Substitutions in a nanobody designed against a MoaD/ThiS family protein

The target is a MoaD/ThiS family protein from Chloroflexota: MNQINFASIILDKPLVNEKTTIQIQSGEYLRGFLSQLNIKPGFSFIILVNGVVSDGDYYVQAGDVIHCLPQITGG

The starting nanobody, numbered sequentially along its chain, is: QVQLQESGGGLVQAGGSLRLSCATSTHLSSRTAMAWFRQAPGKEREFVAVLSVRNGGTDYANSVKNRFTISRDNAKNTVYLQMNSLKPEDTAVYYCAAYEYIYDDGDPYEKENWGQGTQVTVSS

Modelled complex:
């Protein structure tokens, strides 16, 4: 409900069992939130912030749409 | 809503090359990512490559890194996948996808659109 202070992380199969949107606090680095995601074993992900390839050093802004695309971890 | 159409698939011998095209029906906004996925029979669809419209940034699945290149010709509204050093394991239907990241009525979300796919078959 406080959307001016939040961003969204979008997760989909196969990273998770059902498509999920997680609200996170803006004004912090993305890395801290990524470490808390409950991702299925055997997957990592590529991060898109508003369509831009990014990483955990990104400073989260209110209204950001953060999308994790699945990447199968190399053996 | 953007419409996508893939082309350029076919039969190729191992070690060969193909270039896939994905024609988009409109100019792509800066909040768009274009991606290629593939699906082999009996397997889950897997990520291949992604390109950021805003800055041209790219990333790749580990299995195709250094062999495949995603690129875009803004003037032609077309995204490409150049596939070199092809292996039988690359055999799949290849799909182009557009992810649009939208801030509508204060509810941010992503909207995805998919092409119908193009078959790539790599024989030994």
């Amino acid at each position: 409900m406080n959307q001016i202070n939040f961003a969204s992380i979008i997760l989909d199969k196969p990273l998770v069992n059902e498509k999920t949107t997680i609200q996170i606090q803006s004004g912090e680095y993305l890395r801290g939130f990524l470490s808390q995601l409950n991702i299925k074993p055997g997957f990592s992900f590529i991060i898109l912030v508003n369509g831009v390839v990014s990483d955990g050093d990104y400073y989260v802004q209110a209204g950001d749409v953060i999308h994790c695309l699945p990447q199968i971890t190399g053996g | 809503q953007v419409q996508l159409q893939e082309s350029g698939g076919g039969l190729v011998q191992a070690g060969g090359s193909l270039r896939l095209s994905c024609a988009t029906s409109t100019h792509l906004s800066s909040r768009t990512a274009m991606a290629w996925f593939r699906q082999a029979p009996g397997k889950e669809r897997e990520f291949v490559a992604v390109l950021s419209v805003r800055n041209g940034g790219t990333d790749y699945a580990n299995s195709v890194k250094n062999r495949f290149t995603i690129s875009r010709d803004n003037a032609k509204n077309t995204v490409y996948l150049q596939m070199n050093s092809l292996k039988p394991e690359d055999t799949a239907v290849y799909y182009c996808a557009a992810y649009e990241y939208i801030y509508d009525d204060g509810d941010p979300y992503e909207k995805e659109n998919w092409g119908q796919g193009t078959q790539v078959t790599v024989s030994s």

All structures and effects on binding described here are computed predictions, and none is measured.

The first variant changes the binder's Glu100 to Val in CDR3, and predicted binding is essentially unchanged. Neither side chain makes steady contact with the target, so trading a charge for a small hydrophobic group probably has little to act on. The starting design remains the current lead.

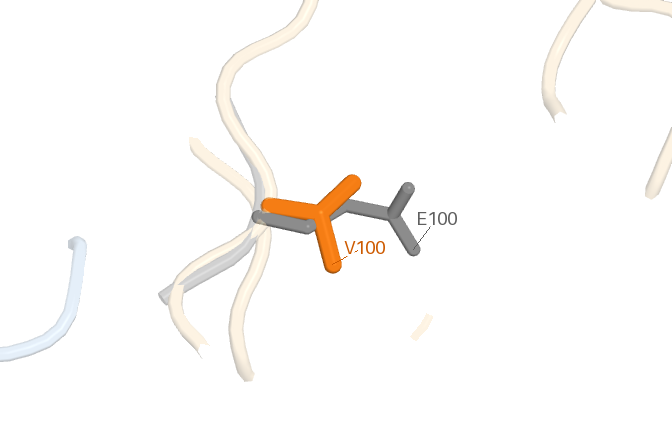
Glu100 to Val, with the old side chain gray and the new one orange; target residues are blue in close-ups, but none is near enough to appear here. These views use one predicted model apiece and draw its polar contacts as dashes; a bond that most other predictions lack is treated as absent in the text.

Ser52 to Ile in CDR2, together with Tyr99 to Glu in CDR3, is predicted to weaken binding sharply. In the lead, Ser52 hydrogen bonds to the backbone of the target's Gly51 and Val53, while Tyr99 rests against the target's His67 and Leu69. The variant cannot be placed on the target with confidence. Isoleucine has no hydroxyl to offer, and glutamate brings a charge next to a leucine, so either could be responsible. Neither is kept.

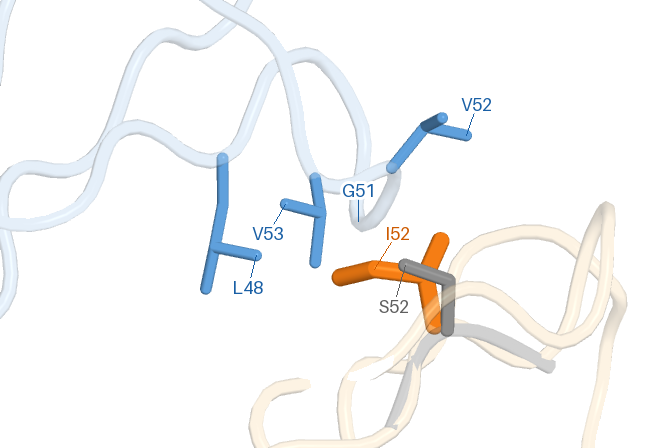
Ser52 to Ile, overlaid on the earlier pose, beside the target's Leu48, Gly51, Val52 and Val53.

With Tyr99 to Val and Asp105 to Tyr, both in CDR3, predicted affinity falls steeply. No reliable binding mode emerges. Valine may be too short to replace the ring lying against the target's His67 and Leu69. Asp105 has no steady contact to lose, but a tyrosine there could still disturb the loop. The lead stays as it is.

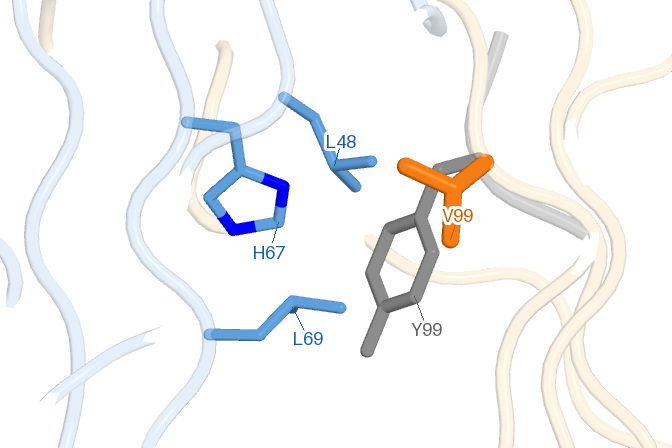
Tyr99 to Val, overlaid on the earlier pose, near the target's Leu48, His67 and Leu69.

Changing Ile102 to Leu in CDR3 is predicted to stabilize the complex. Both residues only graze the target's Val65, and the differences appear elsewhere. The binder's Tyr103 gains a hydrogen bond to the backbone of the target's Gly63 and packs against Val65, while framework Phe47 loses contact with the target's Leu69. Moving the side chain's branch point away from the backbone may let the loop settle differently. This variant becomes the current lead.

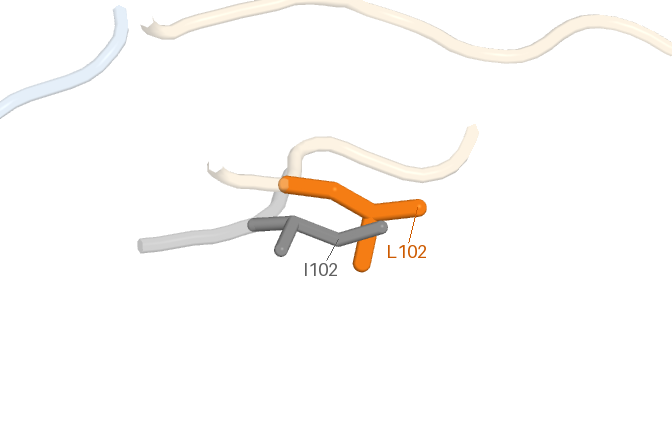
Ile102 to Leu, with no target residue near enough to be drawn.

Predicted binding is far weaker when Ser52 to Phe in CDR2 is paired with Tyr103 to Asn in CDR3. The modelled complex is too uncertain to read, but the lead shows what is at stake. Ser52 fits against the target's Gly51 to Val53 loop, where a phenyl ring would probably crowd the backbone and could not replace the hydrogen bonds. Tyr103 supplies the contacts just gained with the target's Gly63 and Val65. The effects cannot be separated, and both substitutions are dropped.

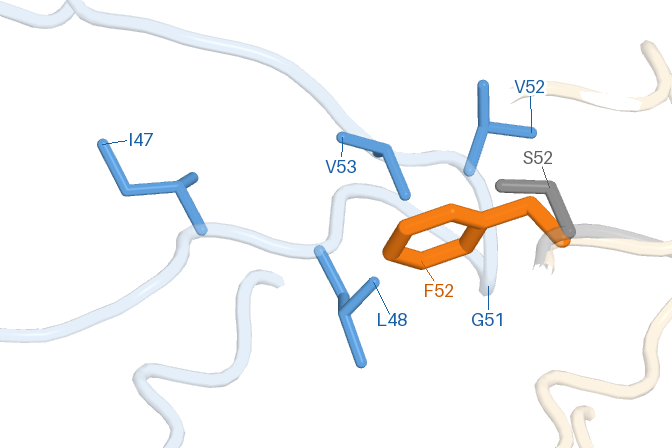
Ser52 to Phe, overlaid on the earlier pose, among the target's Ile47, Leu48, Gly51, Val52 and Val53.

Gly106 to Pro, in CDR3, reduces predicted binding. The glycine backbone hydrogen bonds to the target's Gln3, whereas proline makes no steady contact, and Tyr103 also lets go of the target's Gly63 and Val65. New packing, by the binder's Glu46 on the target's Ile72 and by its Phe47 and Val50 on the target's Leu69, does not make up the difference. Proline restricts backbone angles and may exclude the loop shape that glycine allows. Gly106 stays.

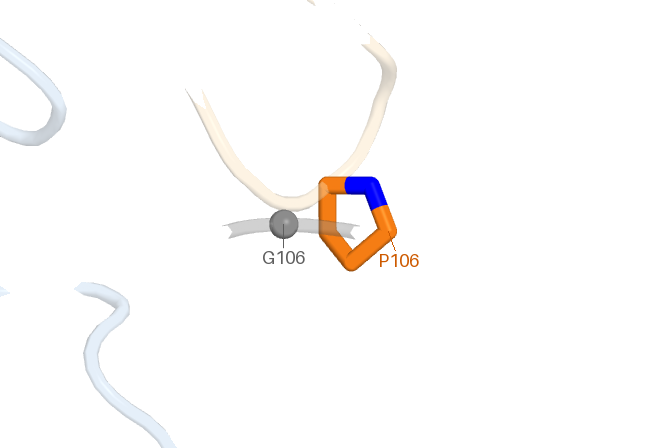
Gly106 to Pro, with the old binder overlaid on the new pose and no target residue close enough to show.

The pair Arg54 to Gly in CDR2 and Asp107 to Gly in CDR3 is predicted to destabilize the complex. Arg54 packs against the target's Val52, a contact that glycine loses, while position 107 has no steady contact in either form. Tyr103 again leaves the target's Gly63 and Val65, although the binder's Glu110 also moves clear of the like charge on the target's Asp12. Lost packing and looser loops are both plausible causes. The lead is retained.

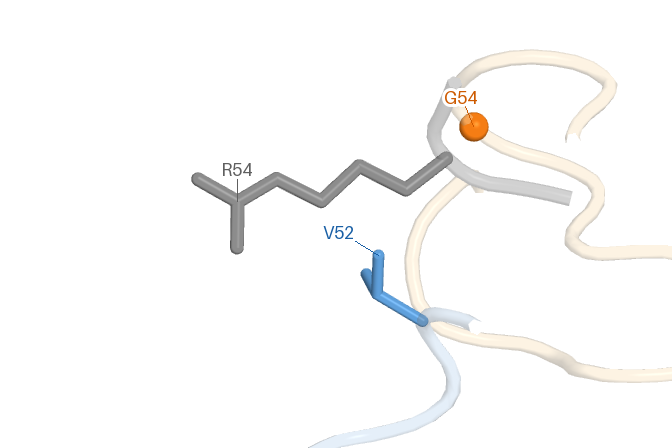
Arg54 to Gly, next to the target's Val52.

Tyr101 to Val in CDR3 leaves predicted affinity about where it was. The tyrosine packs against the target's Leu48, Asn50, Gly51, Val65 and His67 and hydrogen bonds to His67; of these, valine reaches only Asn50 and Val65. Tyr103 loses its contacts too. In exchange, framework Phe37 meets the target's Leu69 and Pro70, framework Glu46 meets its Ile72, and Glu110 draws away from its Asp12. These shifts may offset the losses, showing that a well-connected residue can still be replaceable. The lead keeps tyrosine.

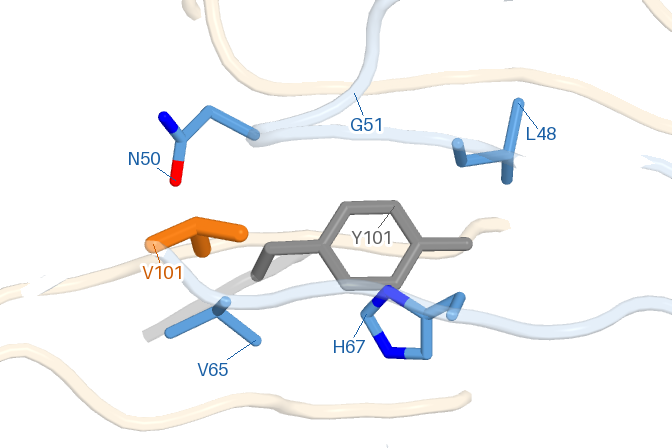
Tyr101 to Val, with the target's Leu48, Asn50, Gly51, Val65 and His67.

After Thr32 to Val in CDR1, predicted binding is greatly reduced. Threonine only brushes the target's Gly51, so its contacts do not explain why the variant has no dependable pose. The two side chains are nearly the same shape, with a methyl replacing a hydroxyl, which suggests that the hydroxyl may help organize the binder's own loop. Thr32 is kept.

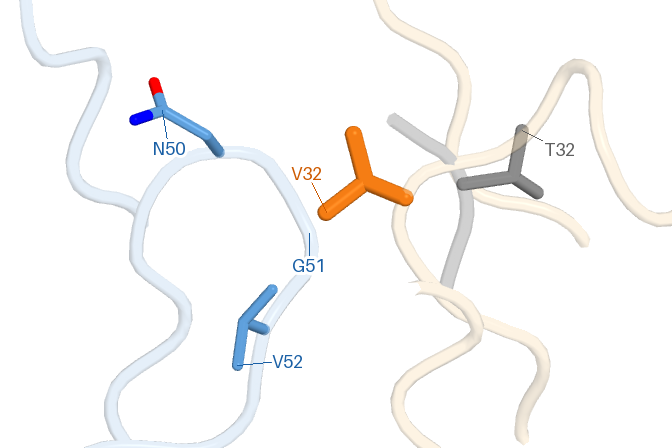
Thr32 to Val, overlaid on the earlier pose, near the target's Asn50, Gly51 and Val52.

Replacing Val50 with Phe in CDR2 is predicted to destabilize the complex severely. The valine sits in light contact with the target's Ile46, Leu48, Val53 and Leu69. Such hydrophobic surroundings might seem to suit phenylalanine, yet no trustworthy pose is found. The likely reason is that the space is too small for a ring, and the lead keeps valine.

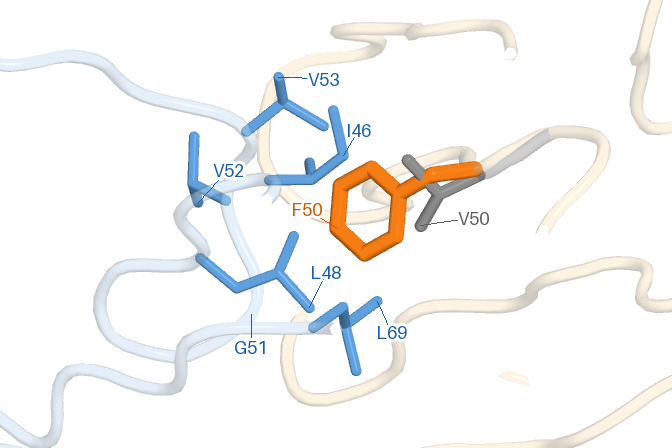
Val50 to Phe, overlaid on the earlier pose, amid the target's Ile46, Leu48, Gly51, Val52, Val53 and Leu69.

Predicted affinity rises when Asp59 to Phe in CDR2 is combined with Tyr101 to Val in CDR3. Position 59 packs on the target's Ile46 before and after, but now offers a hydrophobic ring in place of a carboxylate. Val101 again keeps only the target's Asn50 and Val65, Tyr103 disengages, and Glu110 moves off the target's Asp12. The binder's Phe37, Val50 and Tyr99 gain packing on the target's Pro70, Leu69 and Leu48, respectively. Because Val101 alone made little difference, Phe59 probably drives the gain, at least in this pairing. Both substitutions enter the current lead.

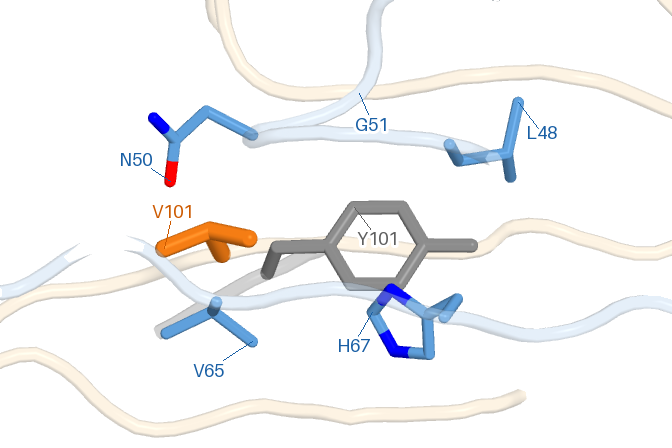
Tyr101 to Val in the variant that also carries Phe59, with the target's Leu48, Asn50, Gly51, Val65 and His67.

Val101 to Asn with Lys111 to Thr, both in CDR3, makes predicted binding much weaker. Asparagine still touches the target's Val65 but loses its Asn50, and position 111 gives up a faint contact with the target's His67. The binder's Pro108 leaves the target's Gly63, while Ser52 gains packing on the target's Val52. A polar amide may suit Val65 less well than tyrosine or valine does, but these modest changes do not fully explain so large a drop. Neither substitution is carried forward.

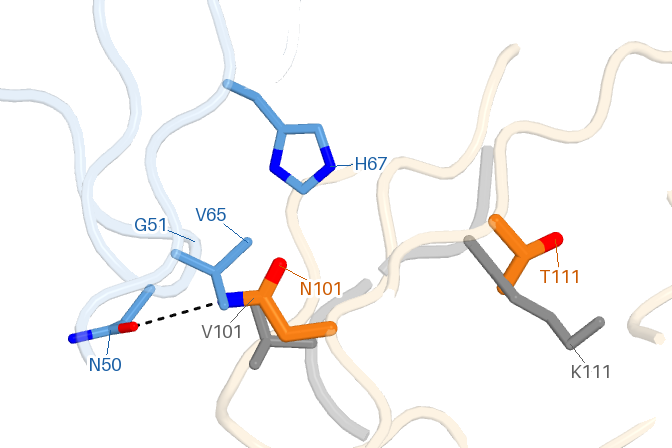
Val101 to Asn and Lys111 to Thr, near the target's Asn50, Gly51, Val65 and His67.

The neighboring CDR3 substitutions Glu110 to Asp and Lys111 to Glu are predicted to strengthen binding. The shorter aspartate keeps the salt bridge to the target's Lys19 and the packing on its Ile10 and His67, while losing its Val65. Position 111 still just skims the target's His67. No added contact accounts for the improvement. Reversing the charge at 111 might suit the region around the target's Lys19, but neither substitution is tested alone. The pair joins the current lead.

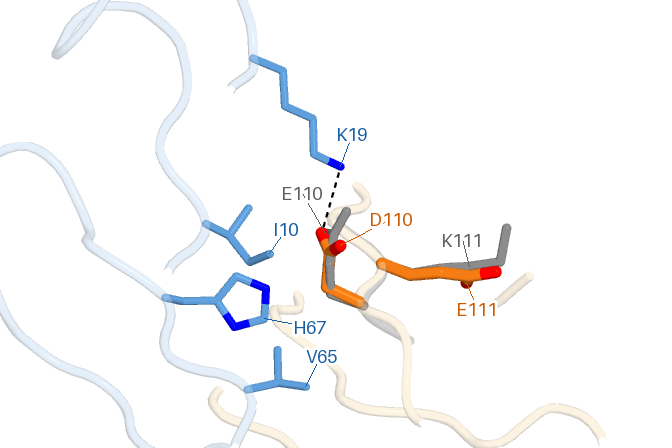
Glu110 to Asp and Lys111 to Glu, with the target's Ile10, Lys19, Val65 and His67.

Ser30 to Thr in CDR1 and Gly57 to Val in CDR2 together produce no clear change in predicted binding. Before and after, position 30 lies at the fringe of the target's Asn50 and position 57 at the fringe of its Val53, so the added bulk seems to find little use. Framework Glu44 loses its packing on the target's Ile72, and Ser52 its hydrogen bond to the target's Gly51, without evident cost. The lead is unchanged.

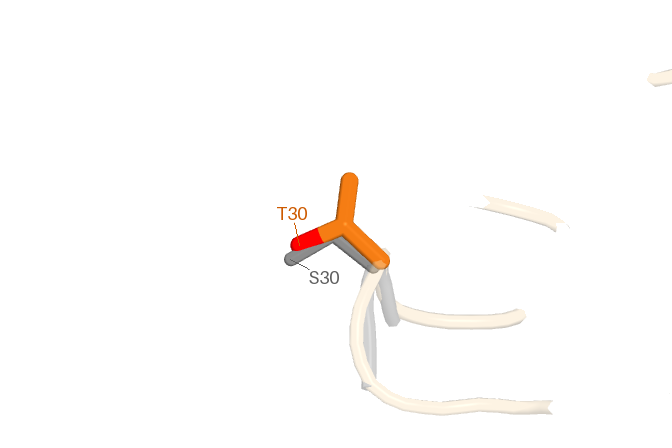
Ser30 to Thr, with no target residue within drawing range.

For Tyr99 to Thr plus Glu111 to Asn, both in CDR3, predicted affinity drops a long way. Threonine keeps the target's Leu48 and Leu69 but no longer reaches its His67, and Asn111 loses its light touch on that histidine too. The binder shifts on the target, separating Glu44, Val101 and Pro108 from the target's Ile72, Asn50 and Val65, respectively. The tyrosine ring may help fix the binder's orientation, though the change at 111 could contribute. The variant is set aside.

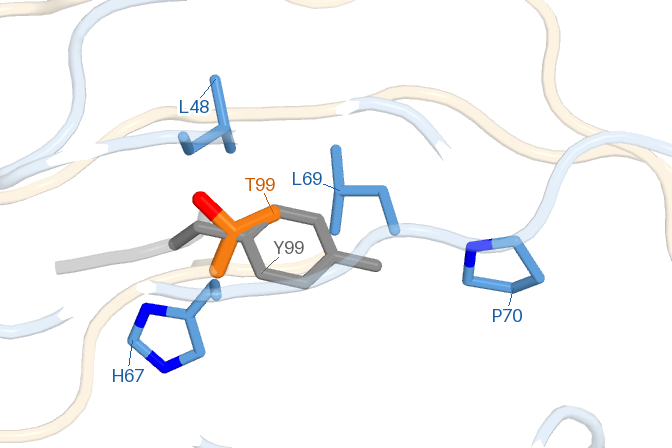
Tyr99 to Thr, facing the target's Leu48, His67, Leu69 and Pro70.

Combining Gly57 to Leu in CDR2 with Tyr99 to Arg in CDR3 is predicted to weaken binding greatly. Arginine retains the target's His67 but loses its Leu48 and Leu69, the reverse of threonine, while Leu57 only grazes the target's Val52 and Val53. Ser52 loses its hydrogen bond to the target's Gly51. The binder's Phe47, Val50 and Ser52 pick up packing on the target's Gln71, Val53 and Val52, evidently too little to compensate. A charged group beside the leucines is the likelier culprit, though Leu57 is not cleared. Both are discarded.

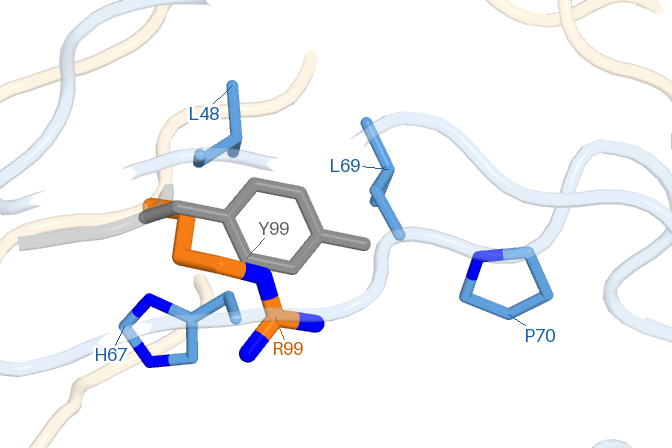
Tyr99 to Arg, beside the target's Leu48, His67, Leu69 and Pro70.

With Tyr99 to Glu alone, in CDR3, predicted binding is drastically reduced. Where tyrosine spans the target's Leu48, His67 and Leu69, glutamate yields no convincing complex. This isolates position 99 and supports the reading of the earlier pairs: the site seems to need a broad, uncharged surface, which valine, threonine, arginine and glutamate all fail to supply. Tyr99 stays.

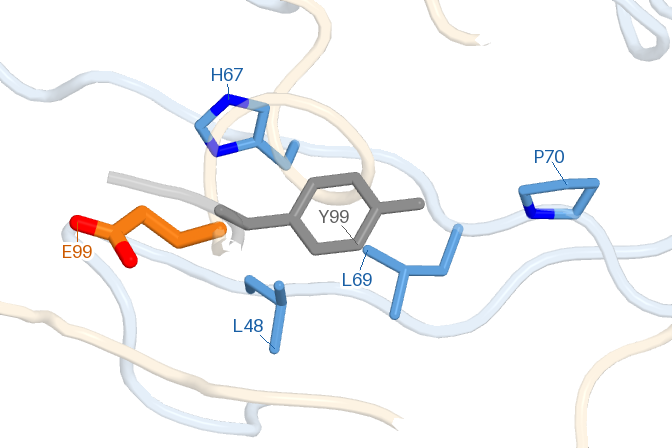
Tyr99 to Glu, overlaid on the earlier pose, with the target's Leu48, His67, Leu69 and Pro70.

Val50 to Gly in CDR2 lowers predicted affinity. The packing on the target's Leu69 disappears, and Ser52 loses its hydrogen bond to the target's Val53. The binder's Phe59 gains contact with the target's Val53 and Leu69, perhaps partly filling the gap. Taken with the phenylalanine result, this suggests a space that valine fits, glycine underfills and a ring overfills. Valine is retained.

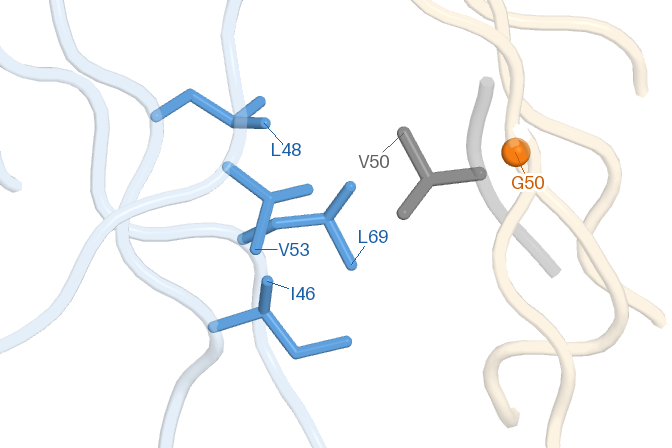
Val50 to Gly, near the target's Ile46, Leu48, Val53 and Leu69.

The best design overall carries Asp59 to Phe, Tyr101 to Val, Ile102 to Leu, Glu110 to Asp and Lys111 to Glu. Its predicted binding is far stronger than that of the starting nanobody, and its interface is modelled with confidence.

Its sequence is: QVQLQESGGGLVQAGGSLRLSCATSTHLSSRTAMAWFRQAPGKEREFVAVLSVRNGGTFYANSVKNRFTISRDNAKNTVYLQMNSLKPEDTAVYYCAAYEVLYDDGDPYDEENWGQGTQVTVSS

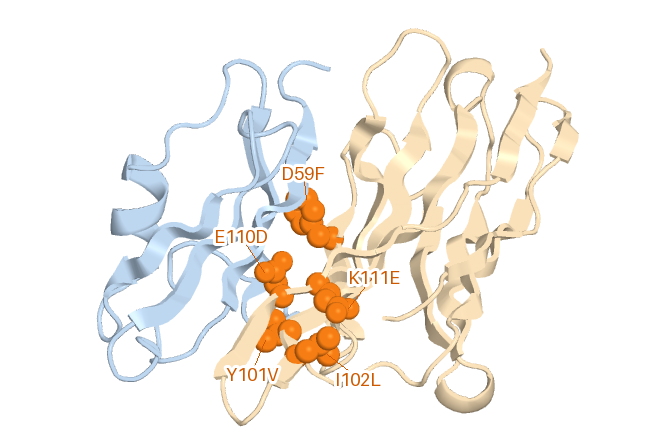
The whole final complex, with the target pale blue, the binder pale orange and the side chains that differ from the start as orange spheres.

The predictions favor a binder that covers the target's hydrophobic strand residues Ile46, Leu48 and Leu69 with side chains of fitting size. On the binder, that means tyrosine at 99, reaching across to the target's His67, valine at 50 and phenylalanine at 59, supported by Ala33 and framework Phe37 and Phe47. Position 101 accepts tyrosine or valine against the target's Asn50 and Val65. Polar contacts border this patch: Ser52 hydrogen bonds to the target's loop backbone, and an acidic residue at 110 pairs with the target's Lys19, with Asp110 and Glu111 favored as a pair. Thr32, Leu102 and Gly106 appear to matter through loop shape.

The predictions argue against a charged or short side chain at 99, a ring or glycine at 50, valine at 32 and proline at 106. Bulky residues at 52, glycine at 54 and asparagine at 101 are also suspect, although each appears only alongside another substitution.